Designing a minibinder against the stress response protein NhaX

The binder covers a surface of NhaX, a stress response protein from Burkholderiaceae, where strands rich in nonpolar side chains meet helices and loops, with charged residues among them.

Target sequence: MFKRIVVAIDGSRTSRRAFESALELAATHGAVLQPYYVVENAPVYYDVPGYDPSILRDELADQGAKLADEANAEMKQRGVQGAVAIAEGSSVDDVAEMVLAAATAFNADLLVMGTHGRKGFQRLLLGSVAERCLRQATLPVLLIPASSGTGATTGAKL

Starting binder, 64 residues: DEKEIEFSLDEGDHLFIFKFDGHMFIVYEYDGKLKIKKLDGDEHEIDEEELKIFKAIFKVILKQ

Structure prediction before any mutation:
């Protein structure tokens, strides 16, 4: 029975389904839920002549705060205890290690993640972070594939 | 950037992947039935505790 759940989120539609599934699991089982968001830092922008790196950091911080506010509000509405944690990472390996370390620090008994969806007939597309977490995790991991009904609505800006 | 991992399956829709106790499973629907397939390694018989976990996850996922 899962009681302490970490769900990795990044604002994508794939992570949205993972969050919804983790939220329902937590509500059903009375679990504490920690959504974990790693903001990717792009250090190359710090070295570009004439570019002010504080502009990019401010925008990334705003996106993270909005995601956290939305997730925290949904958890409160469902009566699920916990809060979003936000961190800053710089690579796929760094992000995967941070997610697993956060699960350990939270004493999680389940890690929930999304995949990037299906490709072709009955093929599963795994993101690089999810693949590394699945391979390296020592706790139970649940991967939620993207639904087929939402793949056509890709108008969101990246 | 991102790696693509392909699972060669001959059945219907994938519902989720679950790693537990060093075993990796894929759960899918075929012909109106839920099937659990181990993705790697030697045979593993699903015990009663694992089945309870799968049923709990099914209740959440199948609500969609």
């Amino acid at each position: 029975m899962f009681k302490r759940i970490v769900v990795a989120i990044d604002g994508s539609r794939t992570s949205r389904r993972a969050f919804e599934s983790a939220l329902e699991l937590a509500a059903t089982h009375g679990a504490v839920l920690q959504p974990y968001y790693v903001v990717e830092n792009a250090p190359v922008y710090y070295d570009v002549p004439g570019y002010d790196p504080s502009i990019l950091r401010d925008e990334l911080a705003d996106q993270g705060a909005k995601l956290a506010d939305e997730a925290n509000a949904e958890m409160k509405q469902r009566g699920v205890q916990g809060a979003v944690a936000i961190a800053e990472g710089s690579s796929v390996d760094d992000v995967a290690e941070m997610v697993l370390a956060a699960a350990t620090a939270f004493n999680a008994d389940l890690l929930v993640m999304g995949t990037h969806g299906r490709k072709g007939f009955q093929r599963l597309l795994l993101g690089s972070v999810a693949e590394r977490c699945l391979r390296q995790a020592t706790l139970p991991v649940l991967l939620i594939p993207a639904s087929s009904g939402t793949g056509a609505t890709t108008g969101a800006k990246l | 950037d991102e790696k693509e991992i392909e699972f060669s399956l001959d059945e219907g829709d994938h519902l989720f992947i679950f790693k537990f106790d060093g075993h990796m499973f894929i759960v899918y629907e075929y012909d109106g039935k839920l099937k659990i397939k181990k993705l790697d390694g030697d045979e593993h018989e699903i015990d009663e505790e694992e089945l309870k976990i799968f049923k709990a996850i099914f209740k959440v996922i199948l609500k969609q």

All structures here are computed, and every effect on binding is a call drawn from a model's assessment of the interface, not a measurement. Each step makes its swaps in the binder serving as the current lead, initially the starting design, and only an improvement is carried forward.

1. Problem: What do E2Q, M24Y, A56T and K63Y do together? Solution: They are predicted to impair binding. Binder Glu2 hydrogen-bonds to target His116, and binder Lys63 forms a salt bridge with target Glu24. Their replacements keep neither interaction as the binder shifts, which may explain the decline.

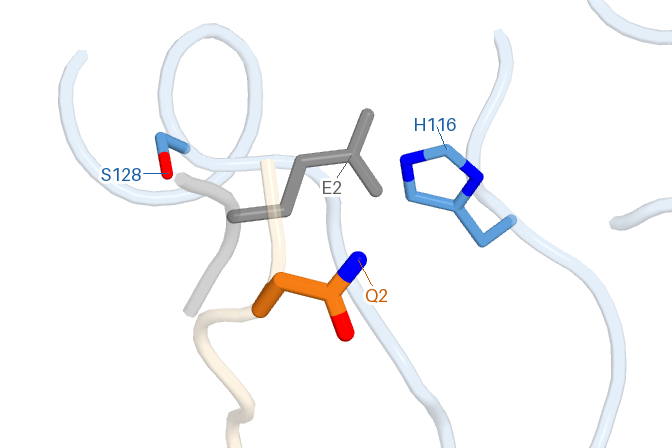
E2Q near target His116 and Ser128, with the old side chain gray, the new one orange and target residues blue. Throughout, dashed lines are the polar contacts of just the one model drawn; the text follows the consensus of the predictions, so the two can differ.

2. Problem: How does a design with K3Y and L9K fare? Solution: It ranks better and becomes the current lead. The old side chains only graze the target and the new ones make no lasting contact, so local contacts do not explain the gain. The binder repositions, bringing its Phe16 against target Ile144 and Pro145.

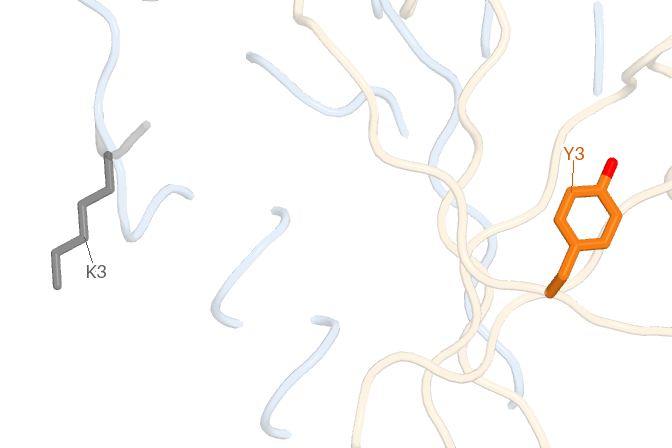
K3Y, with the old binder overlaid on the new pose and no target residue near enough to draw.

3. Problem: What follows from F18L and E29D? Solution: The result is a poorer predicted binder. In the binder's second strand, Phe18 spans target Pro140, Val141 and Leu142, whereas the smaller leucine reaches only Leu142. Binder position 29 stays off the interface, so reduced coverage and an accompanying shift are plausible causes.

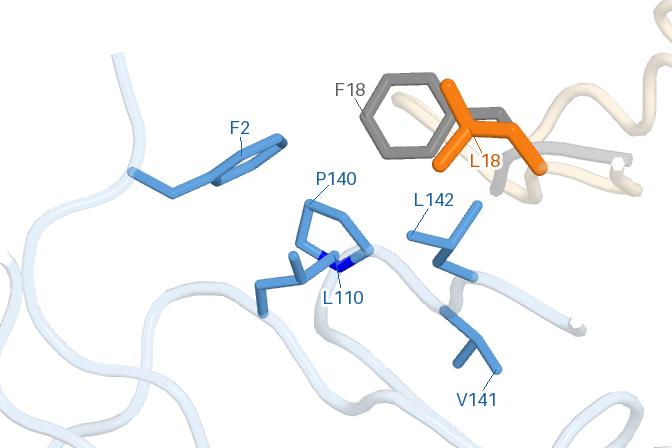
F18L beside target Pro140, Val141 and Leu142.

4. Problem: How does the second strand take F16L and I17Y? Solution: This design ranks worse. Binder position 16 trades target Ile144 and Pro145 for Leu142. Binder Tyr17 keeps the backbone hydrogen bond to target Leu143 but exchanges Leu134 for Leu124 and Pro145. The reshaped strand may fit less well, though neither swap is tested alone.

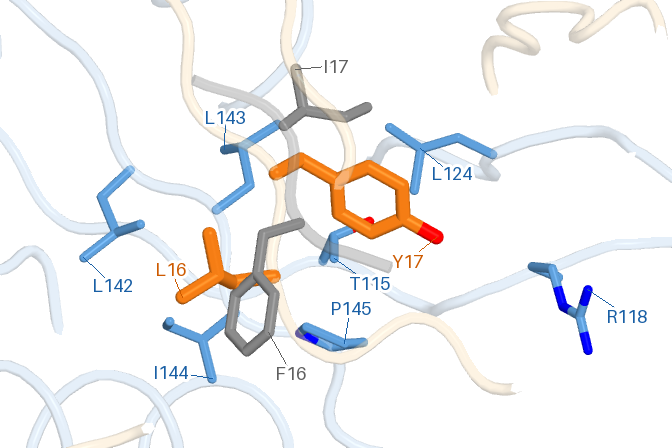
I17Y and F16L among target Leu124, Leu142, Leu143 and Pro145.

5. Problem: What is the effect of E4D, G12R and I61L? Solution: A weaker binder is expected. On the binder's helix, Ile61 touches target Ser21 and Leu25, while leucine retains only Ser21. The other swapped positions lack stable contacts before and after, but the binder moves and its Phe16 leaves target Ile144 and Pro145.

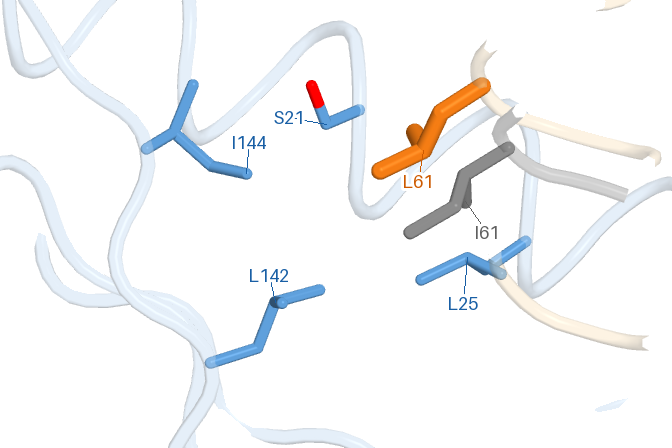
I61L near target Ser21, Leu25, Leu142 and Ile144.

6. Problem: Where do D13S, K19R and K63Q leave the design? Solution: It ranks far worse, and the model cannot place it reliably. Binder Lys19 hydrogen-bonds to the backbone of target Leu134 and Ala137, whereas binder Asp13 and Lys63 hardly engage. Arginine's broader head may fit poorly there, but no dependable new contacts support that inference.

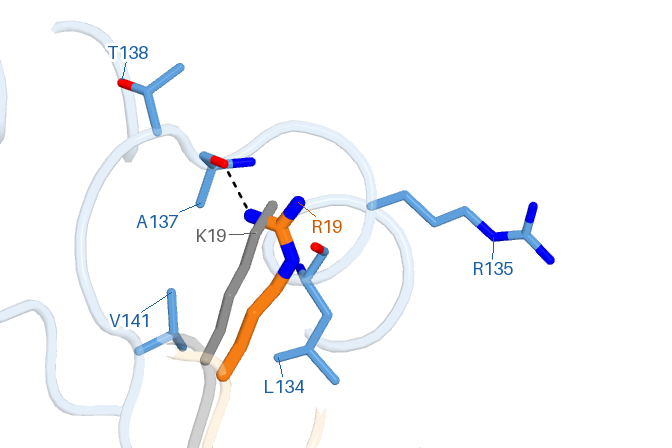
K19R near target Leu134, Ala137 and Val141.

7. Problem: What comes of F7L, L15F, F18L and K19A? Solution: They are predicted to improve binding, and all pass into the current lead. Binder position 7, previously disengaged, now rests against target Gln122 and Leu124 and pairs with the Gln122 backbone. Binder Phe15 covers target Arg118, Leu124 and Pro145, where leucine only brushed Pro145.

Binder Ala19 gives up lysine's side-chain contacts but keeps the backbone bond to target Val141. F18L again narrows contact to target Leu142, so the new packing elsewhere may outweigh any cost suggested by step 3.

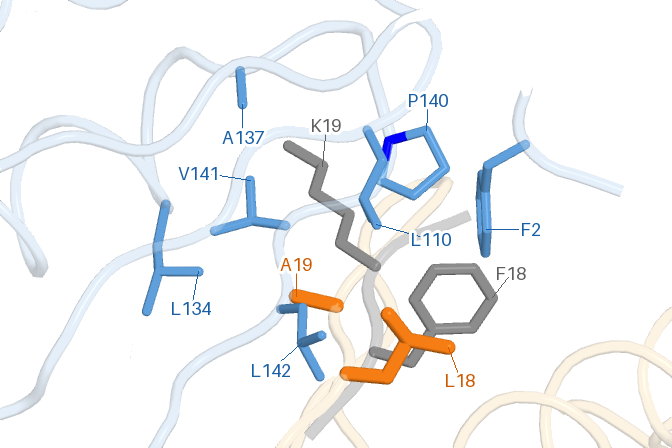
K19A and F18L beside target Leu134, Val141 and Leu142.

8. Problem: How do D1L, E6T and D13M affect the interface? Solution: They give a poorer predicted binder. Binder Asp13 pairs with the charge of target Arg118, while methionine merely skims Ser148 and Gly149. The neighboring binder Gly12 also loses its backbone bond to that arginine, suggesting a loosened loop. The other swapped positions remain marginal.

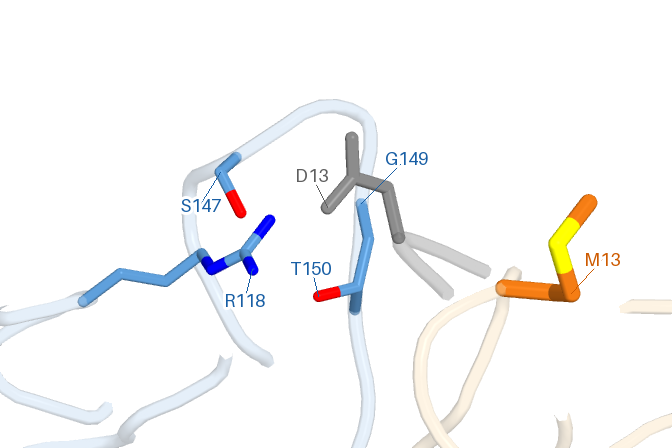
D13M near target Arg118, Ser147 and Gly149.

9. Problem: What happens with K37R, A56M and I57L? Solution: The design is expected to be a stronger binder and takes over as the current lead. Binder Ala56 touches target Met1, whereas the longer methionine reaches Phe2 and His29. Binder position 57 keeps target Phe2 and trades Leu142 for Leu25. With binder position 37 out of contact, a closer nonpolar fit along the helix is the likely reason.

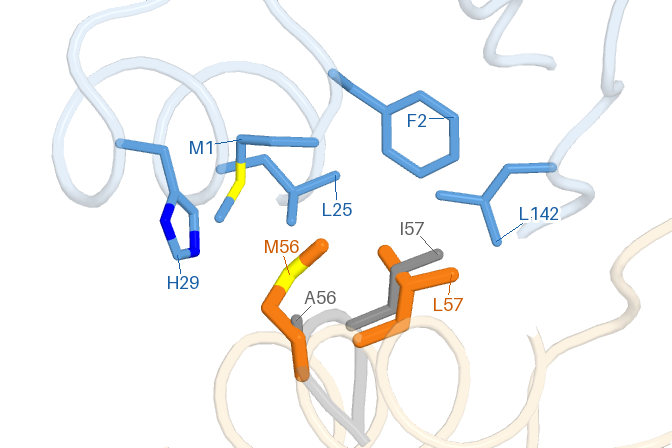
I57L and A56M against target Phe2, Leu25 and His29.

10. Problem: How does the set E4Q, L7F and L57E compare? Solution: It ranks far worse. Binder Phe7 touches more of the target than leucine does, but binder Gln4 replaces salt bridges to target Lys119 and Arg123 with a hydrogen bond to Arg123. Binder Glu57 loses target Leu25 and puts a charge beside nonpolar Phe2. Either change in charge could be costly.

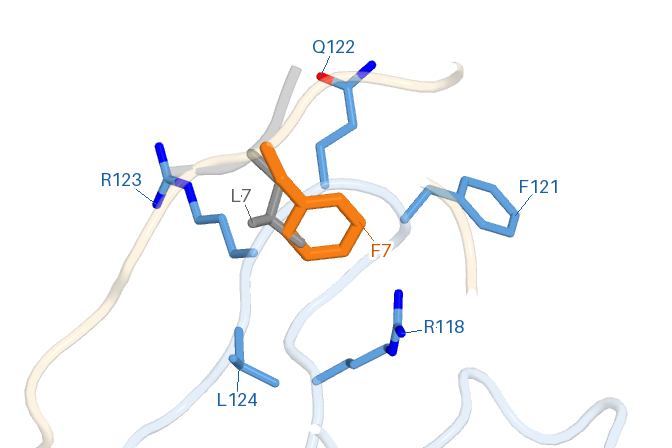
L7F among target Arg118, Phe121, Gln122, Arg123 and Leu124.

11. Problem: What do D1N, K9S and I53L change? Solution: Predicted binding is about the same, so the current lead stays. Leucine at binder position 53 sits against target Phe2 as isoleucine does, preserving the nonpolar contact. The other positions remain peripheral.

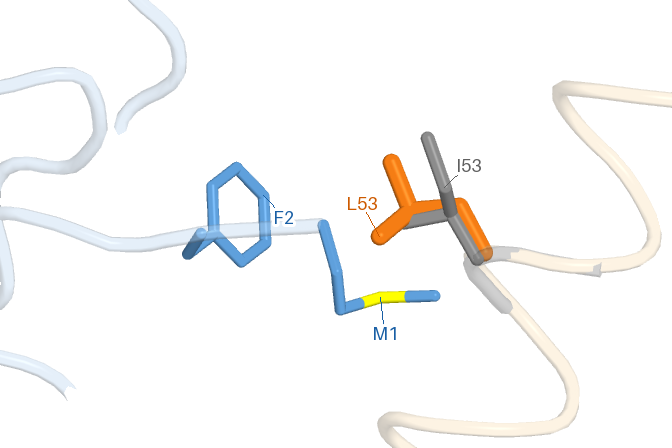
I53L beside target Met1 and Phe2.

12. Problem: What results from I5D, I17V, I53S and L57W? Solution: This is a far poorer predicted binder. Binder Ile5 pairs with the backbone of target Leu124 and nestles against Leu124 and Leu126; aspartate does neither. Binder Ser53 loses target Phe2, while binder Val17 and Trp57 keep their predecessors' partners. Polar groups at nonpolar sites are therefore the likelier cause.

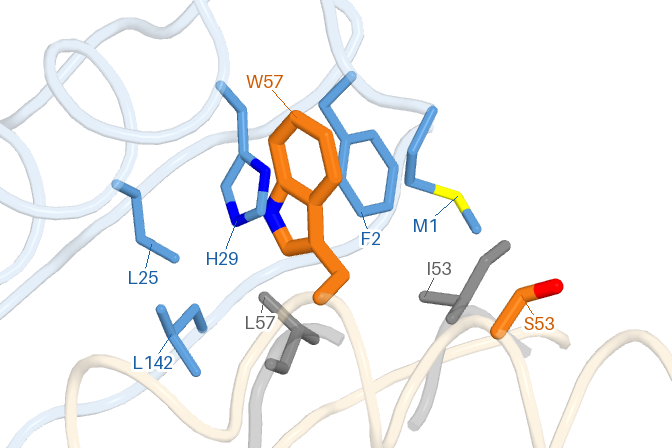
L57W and I53S near target Met1, Phe2 and Leu25.

13. Problem: How do F15D, A19I and V60I play out? Solution: They are predicted to impair binding greatly. Binder Asp15 gains a salt bridge to target Arg118 but forfeits the ring's contact with Leu124 and Pro145. Binder Ile19 adds packing against target Leu134, Val141 and Leu143, and binder Ile60 adds target Thr28. The missing ring may outweigh these additions, or the extra bulk may fit badly.

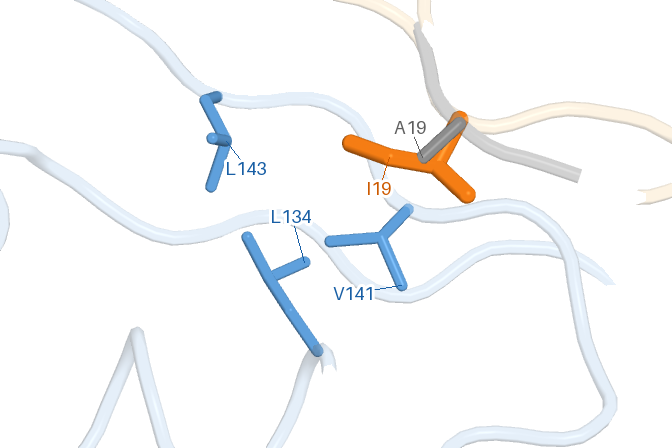
A19I facing target Leu134, Val141 and Leu143.

14. Problem: Where does a design with D13K and I53V stand? Solution: It ranks about level and is not carried forward. Binder Lys13 exchanges aspartate's salt bridge to target Arg118 for a backbone hydrogen bond to Ser148, suggesting the bridge is dispensable. Binder Val53 retains target Phe2 and adds Met1.

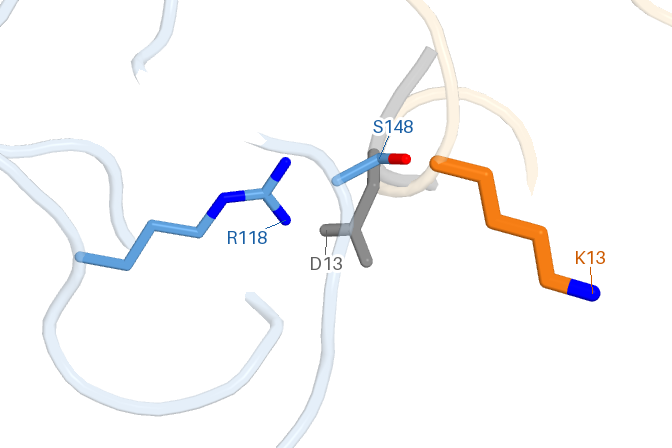
D13K near target Arg118 and Ser148.

15. Problem: What is predicted for I17M, M24I, L57F and Q64L? Solution: The design is expected to be a weaker binder. Binder Met17 preserves the contacts with target Leu143, and binder Phe57 adds target Leu110 and Leu142 to leucine's partners. The other positions still hardly engage, so the contacts leave the decline unexplained.

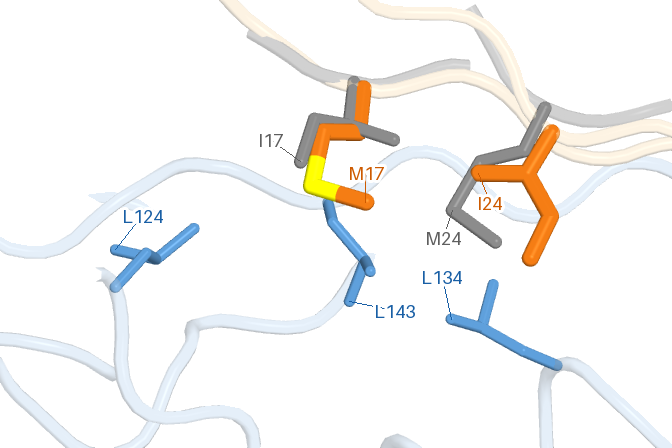
I17M and M24I near target Leu124, Leu134 and Leu143.

16. Problem: What if D13K comes with I61L? Solution: Predicted binding is essentially unchanged, and the current lead stands. Binder position 13 again loses target Arg118. Binder Leu61 keeps target Leu142 and trades Ile144 for Ser21 and Leu25, so I61L, also part of step 5, appears tolerable here.

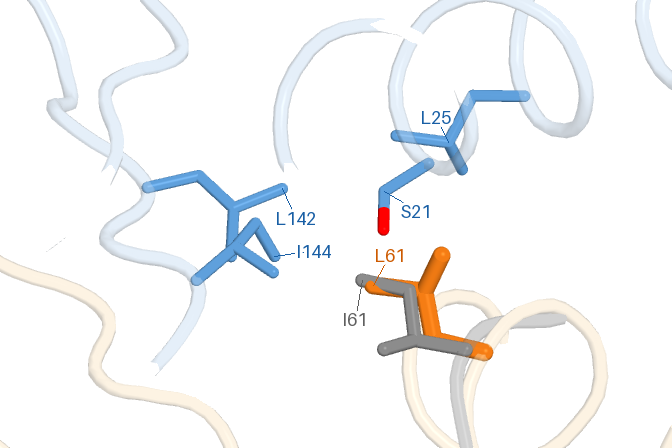
I61L among target Ser21, Leu25, Leu142 and Ile144.

The best design comes from step 9. It carries K3Y, F7L, L9K, L15F, F18L, K19A, K37R, A56M and I57L, and is a far better predicted binder than the start, with a confidently modelled interface.

Final binder: DEYEIELSKDEGDHFFILAFDGHMFIVYEYDGKLKIRKLDGDEHEIDEEELKIFKMLFKVILKQ

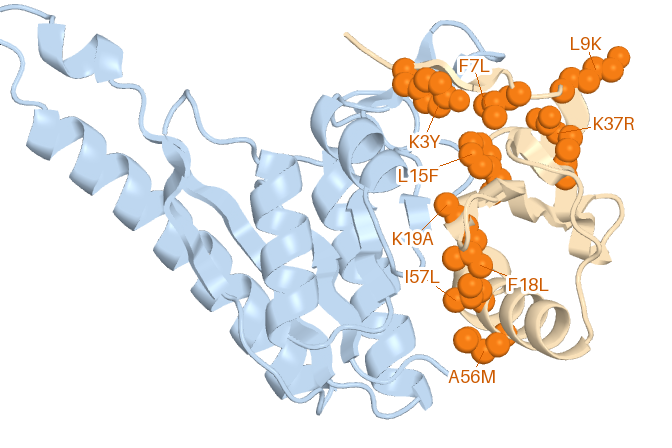
The final complex, with the target pale blue, the binder pale orange and side chains that differ from the start as orange spheres.

The predictions favor backbone pairing supported by nonpolar packing. Binder Tyr3, Ile5 and Leu7 pair with target Leu126, Leu124 and Gln122, while binder Ile17 and Ala19 pair with target Leu143 and Val141. Binder Phe15 lays a ring against target Leu124 and Pro145, and binder Phe16, Leu18 and Phe20 cover target Leu142 and Pro140. An acidic side chain at binder position 4 complements target Lys119 and Arg123.

On the binder's helix, the predictions favor nonpolar, nonaromatic side chains at 53, 56, 57, 60 and 61, facing the target patch around Phe2, Leu25 and Leu142. Binder positions 53 and 61 can accept similar side chains, and the salt bridge at 13 seems optional.

Because the swaps come in groups, the cautions are inferences. In the binder, the predictions disfavor acidic residues at 5, 15 and 57, serine at 53, aromatic rings at 57, and arginine or isoleucine at 19. Added contacts alone do not ensure a better predicted binder.